# A nanobody interface on a PPOX class F420-dependent oxidoreductase

The target is a PPOX class F420-dependent oxidoreductase from an Actinomycetota bacterium, possibly a single domain of the protein. Its site combines strands that offer hydrogen bonds, a largely hydrophobic helix and loops bearing charged side chains.

Target sequence: MKHIDEPGAVAAIENARCISLTTFKKDRTAVSTPIWFNILDGKIVVTTEAEAWKTKRIANNPQVQFATCSLRGKVTGPTFHATARVLPATELPRVMAAKKRRYFTARLIQLMPSKRDQVAIEITPVR

Starting nanobody (VHH) sequence: EVQLVESGGGLVQPGGSLRLSCVGSGRSLDDYALGWYRQAPGQEPEFLARILTPDVIVYADSVKGRFTISRDLAKSTVYLQMDYLKPEDTAVYYCNAIHFYRSSEAWGQGTQVTVSS

Predicted structure:
């Protein structure tokens, strides 16, 4: 596991299209999925469904890992340890706005009626 | 998660037509924005088209009027009809799926299209 303070780590994260976010089941089984992200106030933020399994896993175990991905989801850099926190609903509009600035398809998706509740999740690398 | 497999690529002469298919498995495509990209050697990937519903479709300016995206959800398939092909269209073509609610992208492995005399 690499430490976030290593040279070039922040720049590599900022330049990646996706991260591979790893969450853990109660039996400690790892589940990894590529996900869009933004950096806000020096922290990684993502959005997903409120009822998604990754949201439930984070509620049970806030310890997570992440690594940068290529465009097609292949891990391209070191794995970082982090903690994840589901943000209050009042933060969701700010994170959604950042997502729409970075990802064009997110702007298209806003044209669809929302059918499912979403949450924002903040990911803080461990120093 | 959803698995995507492209097919239908090949060699075609300038002015010709080709239809690409992308079959999804593992999940229904109902909740996905489906799209096509291409990448020529030494180039960044180029967006071509995206379909969310039959009424929400976007094309890149470079392919408007020549390429048509469509889908058949019953067959779990998204298509790219390519007409009036030019040598500049030579690339690997990738299918892409973006989940409406999970902020995630899935990609196929690509299919080669070569436009040459």
């Amino acid at each position: 596991m690499k430490h976030i303070d290593e040279p070039g780590a922040v720049a590599a994260i900022e330049n990646a299209r996706c991260i591979s976010l790893t969450t853990f089941k109660k039996d400690r089984t790892a589940v990894s999925t590529p996900i869009w992200f933004n950096i806000l106030d020096g922290k990684i933020v993502v959005t997903t469904e409120a009822e998604a399994w990754k949201t439930k896993r984070i509620a049970n175990n806030p310890q997570v890992q992440f690594a940068t991905c290529s465009l097609r989801g292949k891990v391209t850099g070191p794995t970082f340890h982090a903690t994840a926190r589901v943000l209050p609903a009042t933060e969701l509009p700010r994170v959604m706005a950042a997502k729409k600035r970075r990802y064009f398809t997110a702007r298209l998706i806003q044209l669809m009626p929302s059918k499912r509740d979403q949450v924002a999740i903040e990911i803080t690398p461990v120093r | 998660e959803v698995q995507l497999v492209e097919s239908g690529g090949g060699l075609v002469q300038p002015g010709g037509s080709l239809r690409l298919s992308c079959v999804g498995s593992g999940r229904s495509l109902d909740d996905y924005a489906l799209g096509w990209y291409r990448q020529a050697p030494g180039q960044e990937p180029e967006f071509l088209a995206r379909i969310l519903t039959p009424d929400v479709i976007v094309y890149a300016d470079s392919v408007k009027g020549r390429f048509t995206i469509s889908r058949d959800l019953a067959k779990s398939t998204v298509y790219l009809q390519m007409d009036y092909l030019k040598p500049e269209d030579t690339a690997v073509y990738y299918c892409n799926a973006i989940h409406f609610y999970r902020s995630s992208e899935a990609w196929g492995q690509g299919t080669q299209v070569t436009v040459s005399s």

Numbering is sequential along each chain and follows no antibody scheme. All structures and binding changes are computed predictions, not laboratory measurements.

In the starting design, the binder's CDR3 loop lies against target Trp36, Thr47 and Glu49, while CDR2 covers target Leu108, Ile109 and Met112. Each trial mutates the best binder so far, called the reference, and is compared with it.

## CDR2 and CDR3 across the helix and strands

Following Leu52→Tyr + Ser103→Thr + Glu105→Lys in trial 1, the binder is predicted to bind far less tightly. In the reference, Leu52 rests on target Leu108, Ile109 and Met112, Ser103 hydrogen-bonds to the strands, and Glu105 forms a salt bridge with target Arg17. The variant cannot be placed reliably, so crowding and charge repulsion are only possible causes.

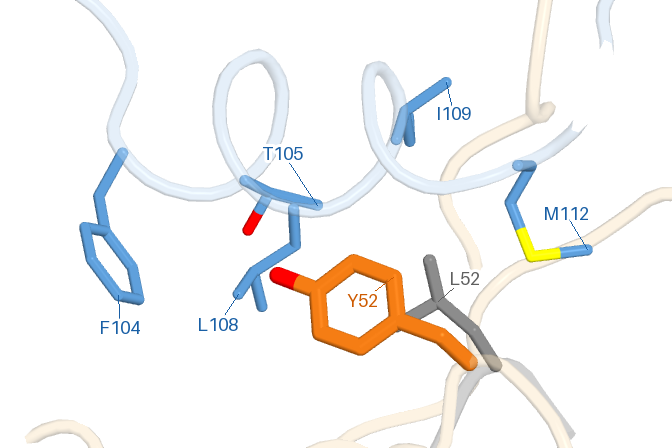
Leu52→Tyr is overlaid on the reference pose near target Leu108, Ile109 and Met112, with the old side chain gray, the new one orange and target residues blue. Each close-up shows one of several predicted models, with close polar atoms joined by dashes; only those that persist from model to model count as bonds in the text.

With Arg50→Asn + Tyr101→Trp in trial 2, the complex is expected to form more readily. Position 50 trades a hydrogen bond to target Thr105 for packing against target Leu108. Trp101 keeps the tyrosine's contacts with target Glu49 and Arg116, and its larger ring also reaches target Met112, Ser114, Lys115 and Gln118.

Elsewhere, binder Phe47, Val56 and Ile98 gain contacts on the helix, while some framework contacts with target Leu71 and Arg72 disappear. Broader packing may explain the gain, though neither mutation can be credited alone. This variant becomes the reference.

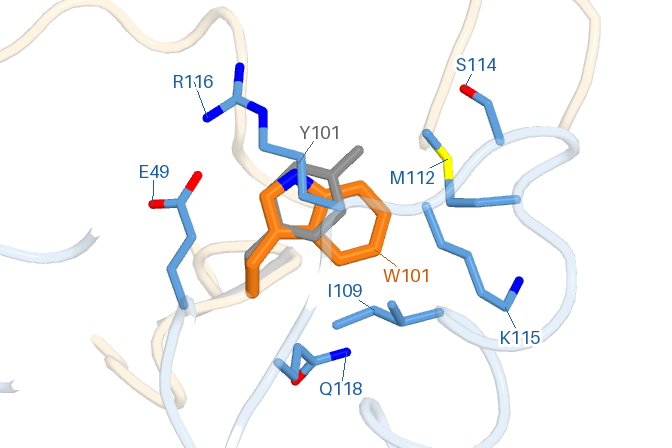
Tyr101→Trp is shown with target Glu49, Met112, Lys115 and Arg116.

## CDR3 at the target strands

In trial 3, Arg102→Tyr + Ser103→Ile + Glu105→Lys gives a modelled interface likely far worse than the reference's. The mutations remove the side chains that form salt bridges with target Glu49 and Arg17, along with the serine hydroxyl near target Thr47 and Lys99. No dependable structure emerges to show which loss matters most.

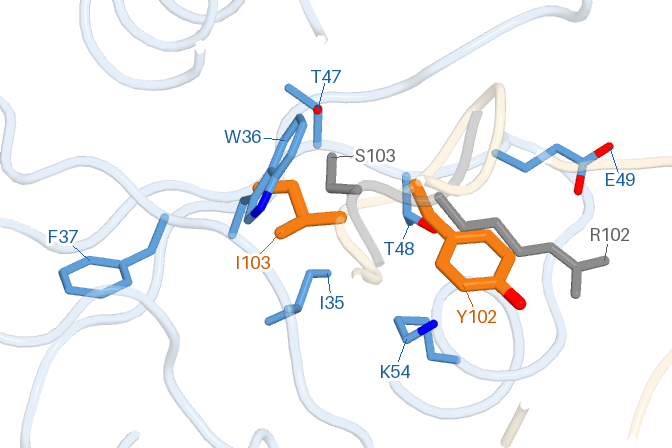
Ser103→Ile + Arg102→Tyr is overlaid on the reference pose beside target Trp36, Thr47 and Glu49.

After Arg102→Lys + Ser103→Lys in trial 4, the predicted interface is plausibly much less stable. Lys102 retains the charge that pairs with target Glu49, so suspicion falls more on Lys103, a long cation replacing a small residue next to target Lys99. This is an inference, since the variant's position is uncertain.

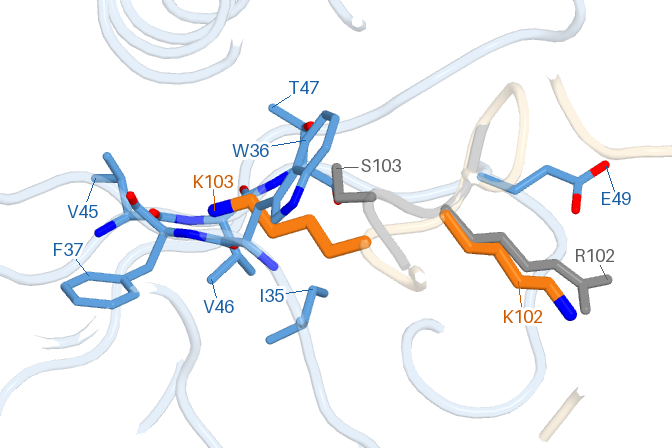
Ser103→Lys + Arg102→Lys is overlaid on the reference pose near target Ile35, Trp36, Thr47 and Glu49.

## The patch around target Ile109 and Met112

Introduced in trial 5, Leu52→Ile + Thr53→Gly + Phe100→Arg lowers the predicted affinity. Ile52 keeps the leucine's partners, but Gly53 only grazes target Met112. Arg100 stays on target Ile109 and hydrogen-bonds to the backbone of target Pro113, yet gives up the phenylalanine's packing on the methionine. Thinner cover over this nonpolar patch may outweigh the new bond.

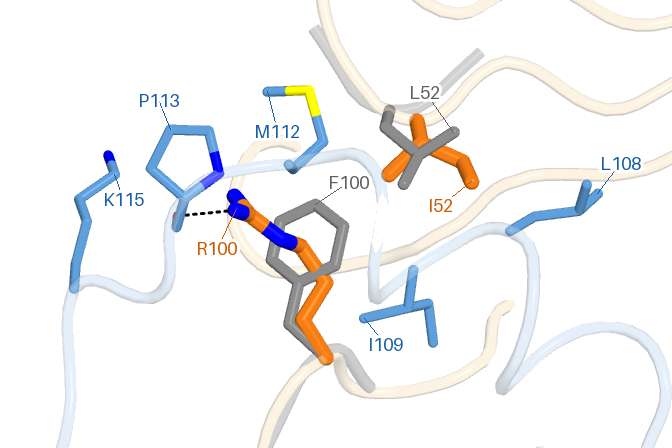
Leu52→Ile + Phe100→Arg is shown with target Leu108, Ile109, Met112 and Pro113.

For Phe100→Leu + Ser104→Gly in trial 6, the prediction is sharply reduced binding. In the reference, Phe100 lies against target Ile109 and Met112, while Ser104 scarcely meets target Pro34. Leucine may fill the ring's space poorly, and glycine may loosen CDR3, but there is no trustworthy model of the complex to distinguish these ideas.

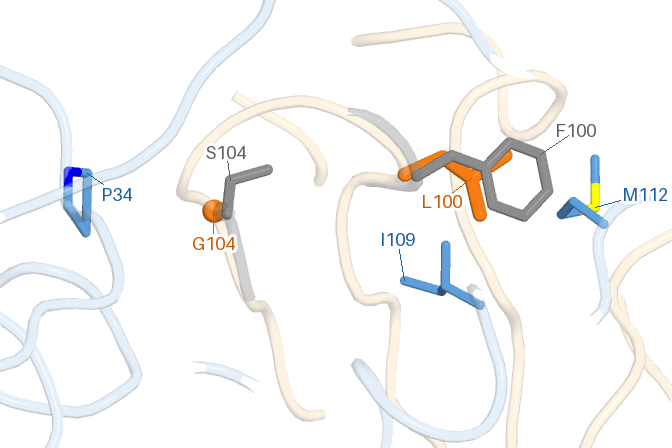
Phe100→Leu + Ser104→Gly is overlaid on the reference pose with target Pro34, Ile109 and Met112.

## Contacts around target Glu49 and Arg116

Following Asp31→Glu + Ile98→Thr + Arg102→Leu in trial 7, the binder is predicted to bind more tightly. Glu31 preserves the salt bridge to target Arg116. Thr98 still sits against target Trp36 and Thr105 but loses target Ile109. Leu102 exchanges the salt bridge with target Glu49 for glancing contacts in that area, and binder Trp101 loses target Gln118. These contacts do not explain the gain. All three mutations carry forward into the new reference.

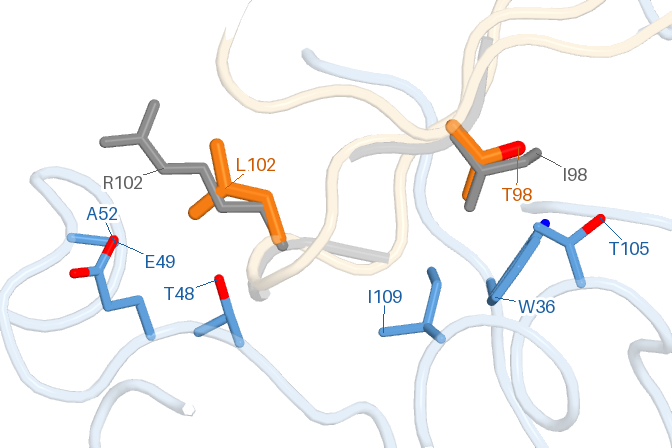
Arg102→Leu + Ile98→Thr is shown with target Trp36, Glu49, Thr105 and Ile109.

If the binder undergoes Trp101→Arg + Ser103→Thr, as in trial 8, its complex is expected to form far less readily. Arginine puts a positive charge where tryptophan lies against target Lys115 and Arg116. Threonine keeps a hydroxyl but adds a methyl group beside the strands. Repulsion or crowding could be responsible, although the binding geometry is unresolved.

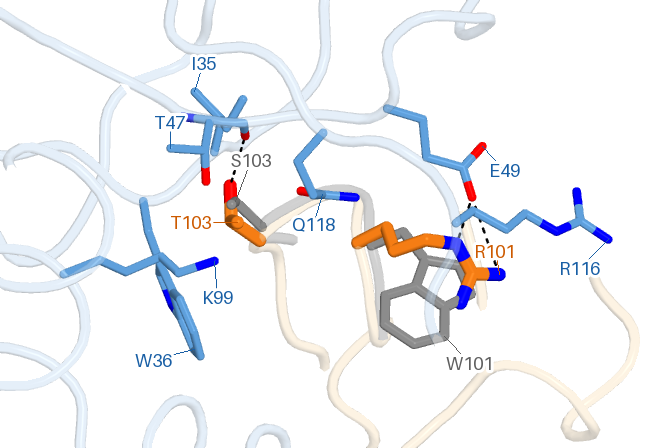
Trp101→Arg + Ser103→Thr is shown with target Trp36, Thr47, Glu49 and Arg116.

In trial 9, Glu31→Leu + Leu52→Asn + Val58→Leu yields a computed interface likely far worse than the reference's. Leu31 cannot keep the salt bridge to target Arg116, and polar Asn52 merely brushes target Ile109 and Met112. Leu58 maintains contact with target Leu108, but binder Tyr37, Asn50 and Thr53 lose contacts around the helix. New contacts from binder Phe100 to target Met96 and Lys99 apparently do not compensate.

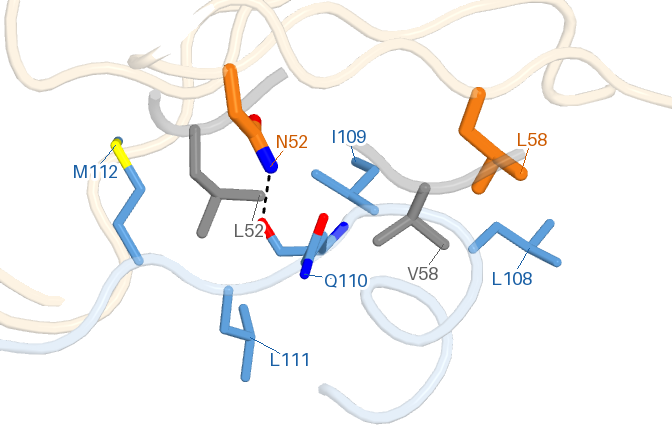
Leu52→Asn + Val58→Leu is shown with target Leu108, Ile109, Leu111 and Met112.

## Target Trp36 and the neighboring helix

After Leu52→Phe + Ser103→Asn in trial 10, the modelled interface is plausibly much less stable. Both mutations keep the general character of the side chain while enlarging it. The spaces at target Ile109 and Met112, or beside target Trp36 and Thr47, may not accept the extra bulk, though no reliable arrangement is available to confirm this.

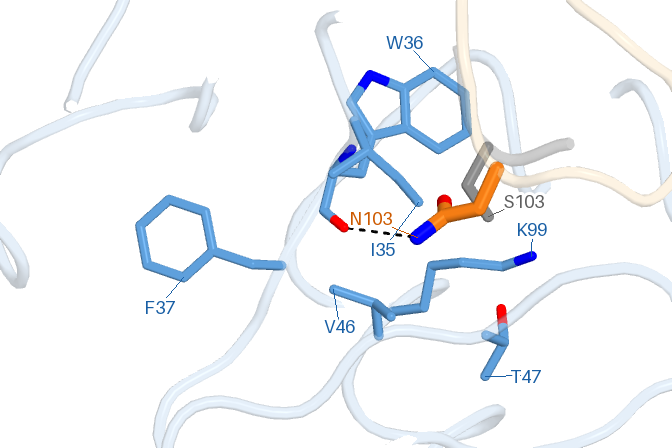
Ser103→Asn is shown with target Ile35, Trp36, Thr47 and Lys99.

Introduced in trial 11, Ala33→Gln + Ser103→Thr severely compromises the predicted affinity. Binder Ala33 lies just within reach of target Thr105 and Ile109, where glutamine might collide with the helix. Branched Thr103 might disturb the hydrogen bonds to target Thr47 and Lys99. The variant's placement is too uncertain to test either explanation.

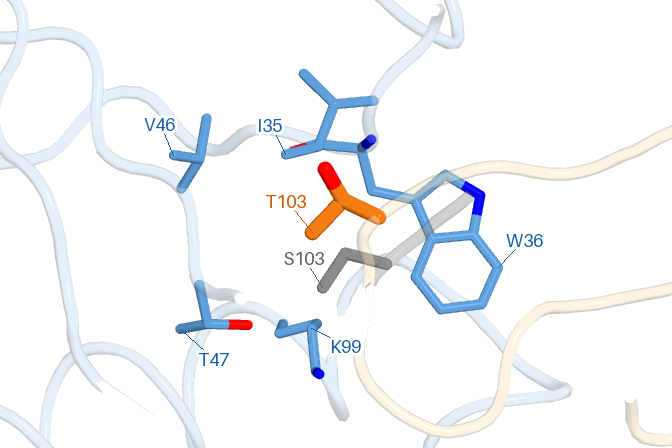
Ser103→Thr is overlaid on the reference pose beside target Trp36, Thr47 and Lys99.

For Val58→Ile + Thr98→Arg + Ser103→Phe in trial 12, the prediction is greatly reduced binding, with no well-defined complex. The change at position 58, next to target Leu108, is conservative. The other two replace small residues touching target Trp36 with much larger ones, and seem the likelier causes.

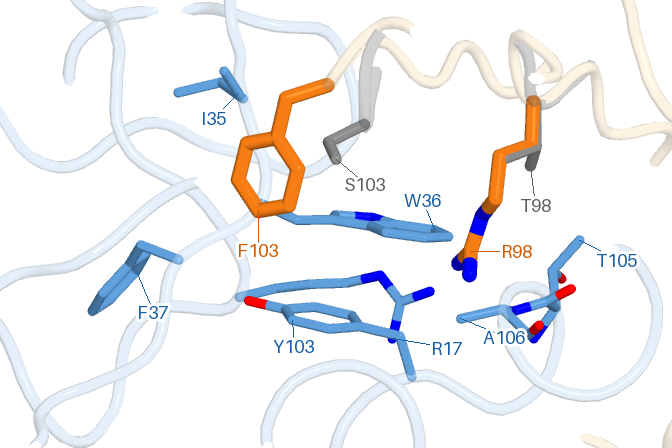
Ser103→Phe + Thr98→Arg is overlaid on the reference pose near target Arg17, Trp36 and Thr105.

Following Phe100→Gly + Glu105→Lys in trial 13, the binder is predicted to bind far less tightly. Glycine removes the ring covering target Ile109 and Met112. Lysine reverses the charge facing target Arg17 and cannot accept the hydrogen bond from target Trp36. Either change could account for the lack of a clear binding mode.

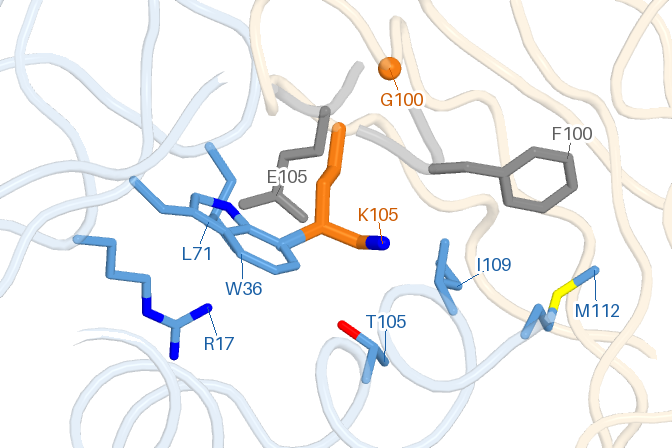
Glu105→Lys + Phe100→Gly is shown with target Arg17, Trp36, Ile109 and Met112.

With Thr98→Glu + Leu102→Asp + Ser103→Ile in trial 14, the complex is expected to form far less readily. Its geometry is unreliable, but the reference suggests three possible costs. Glu98 would bring a charge against target Trp36, Asp102 would approach the like-charged target Glu49, and Ile103 has no hydroxyl to offer target Thr47 or Lys99.

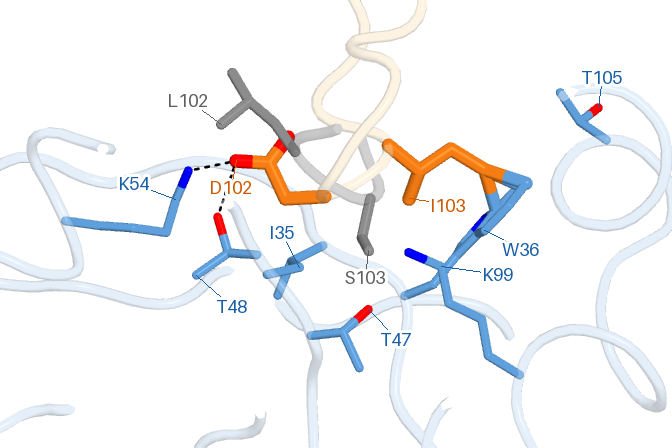
Ser103→Ile + Leu102→Asp is shown with target Trp36, Thr47, Thr48 and Lys99.

## Target Leu111 and the adjoining loop

In trial 15, Val56→Tyr + Phe100→Arg + Trp101→His gives a predicted interface likely far worse than the reference's. Tyr56 keeps target Leu111 and adds target Met112, but positions 100 and 101 both lose that methionine. His101 also loses target Lys115 and the backbone hydrogen bond to target Glu49, bonding to target Gln118 instead. Losing both large rings probably outweighs the additions, which include contacts from binder Ala33 and Thr98 to target Ile109.

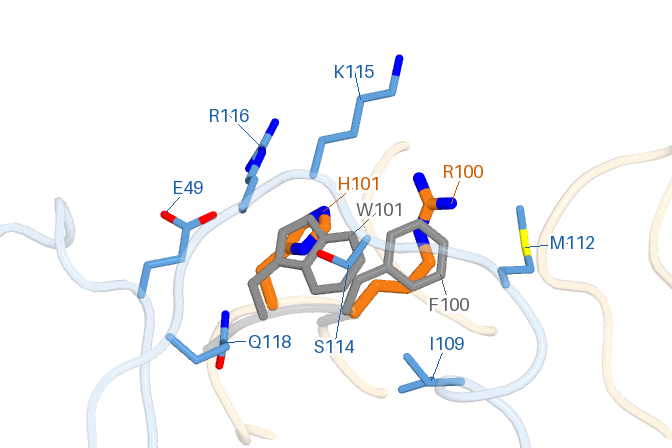
Trp101→His + Phe100→Arg is shown with target Glu49, Ile109, Met112 and Gln118.

After Val56→Met + Phe100→Pro + Ser103→Ala in trial 16, the computed interface is plausibly much less stable. Methionine keeps a nonpolar group available for target Leu111, but proline removes the aromatic ring and constrains the CDR3 backbone. Alanine cannot crowd the strands, so any cost at position 103 more likely reflects the missing hydroxyl. The variant's own contacts remain undetermined.

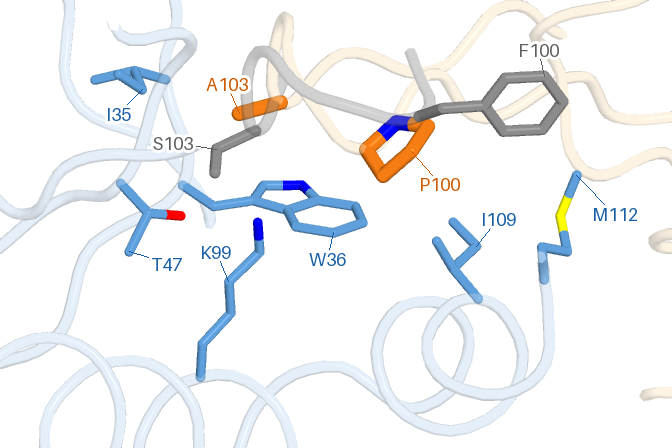
Ser103→Ala + Phe100→Pro is shown with target Trp36, Thr47, Lys99 and Met112.

## The whole interface

The best design comes from trial 7 and carries Asp31→Glu + Arg50→Asn + Ile98→Thr + Tyr101→Trp + Arg102→Leu. Its interface is modelled with confidence, and its predicted binding is far better than the starting design's.

Final sequence: EVQLVESGGGLVQPGGSLRLSCVGSGRSLDEYALGWYRQAPGQEPEFLANILTPDVIVYADSVKGRFTISRDLAKSTVYLQMDYLKPEDTAVYYCNATHFWLSSEAWGQGTQVTVSS

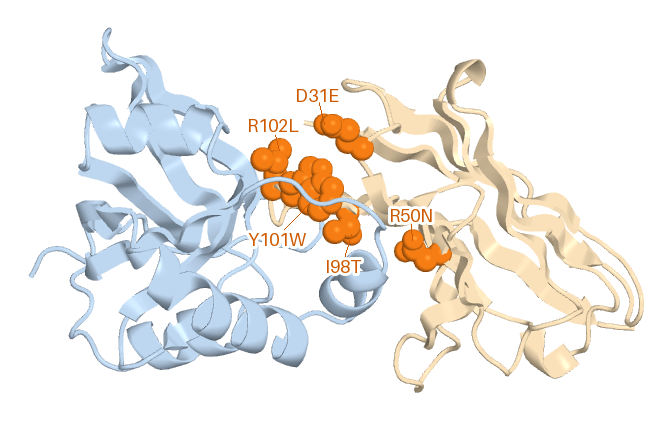
The whole final complex is shown with the target pale blue, the binder pale orange and side chains that differ from the start as orange spheres.

Because every trial combines mutations, preferences at single positions are inferences. At the strands, the predictions favor a small hydroxyl-bearing residue at binder position 103, where serine pairs with the backbone of target Trp36 and hydrogen-bonds to target Thr47 and Lys99. They favor acidic residues at binder positions 105 and 31, facing target Arg17 and Arg116 respectively.

Over the helix and adjoining loop, they favor the binder's aromatic Phe100 and Trp101, supported by aliphatic Leu52, Val56 and Val58 and by Thr53. Binder positions 50, 98 and 102 accept some change, with asparagine, threonine and leucine in the best combination, and the salt bridge to target Glu49 appears dispensable.

The predictions disfavor every tested combination that replaces binder Ser103, even with threonine or alanine, or that replaces Phe100 or Leu52. They also argue against lysine at binder position 105, a charged residue at 98, and arginine or histidine in place of Trp101.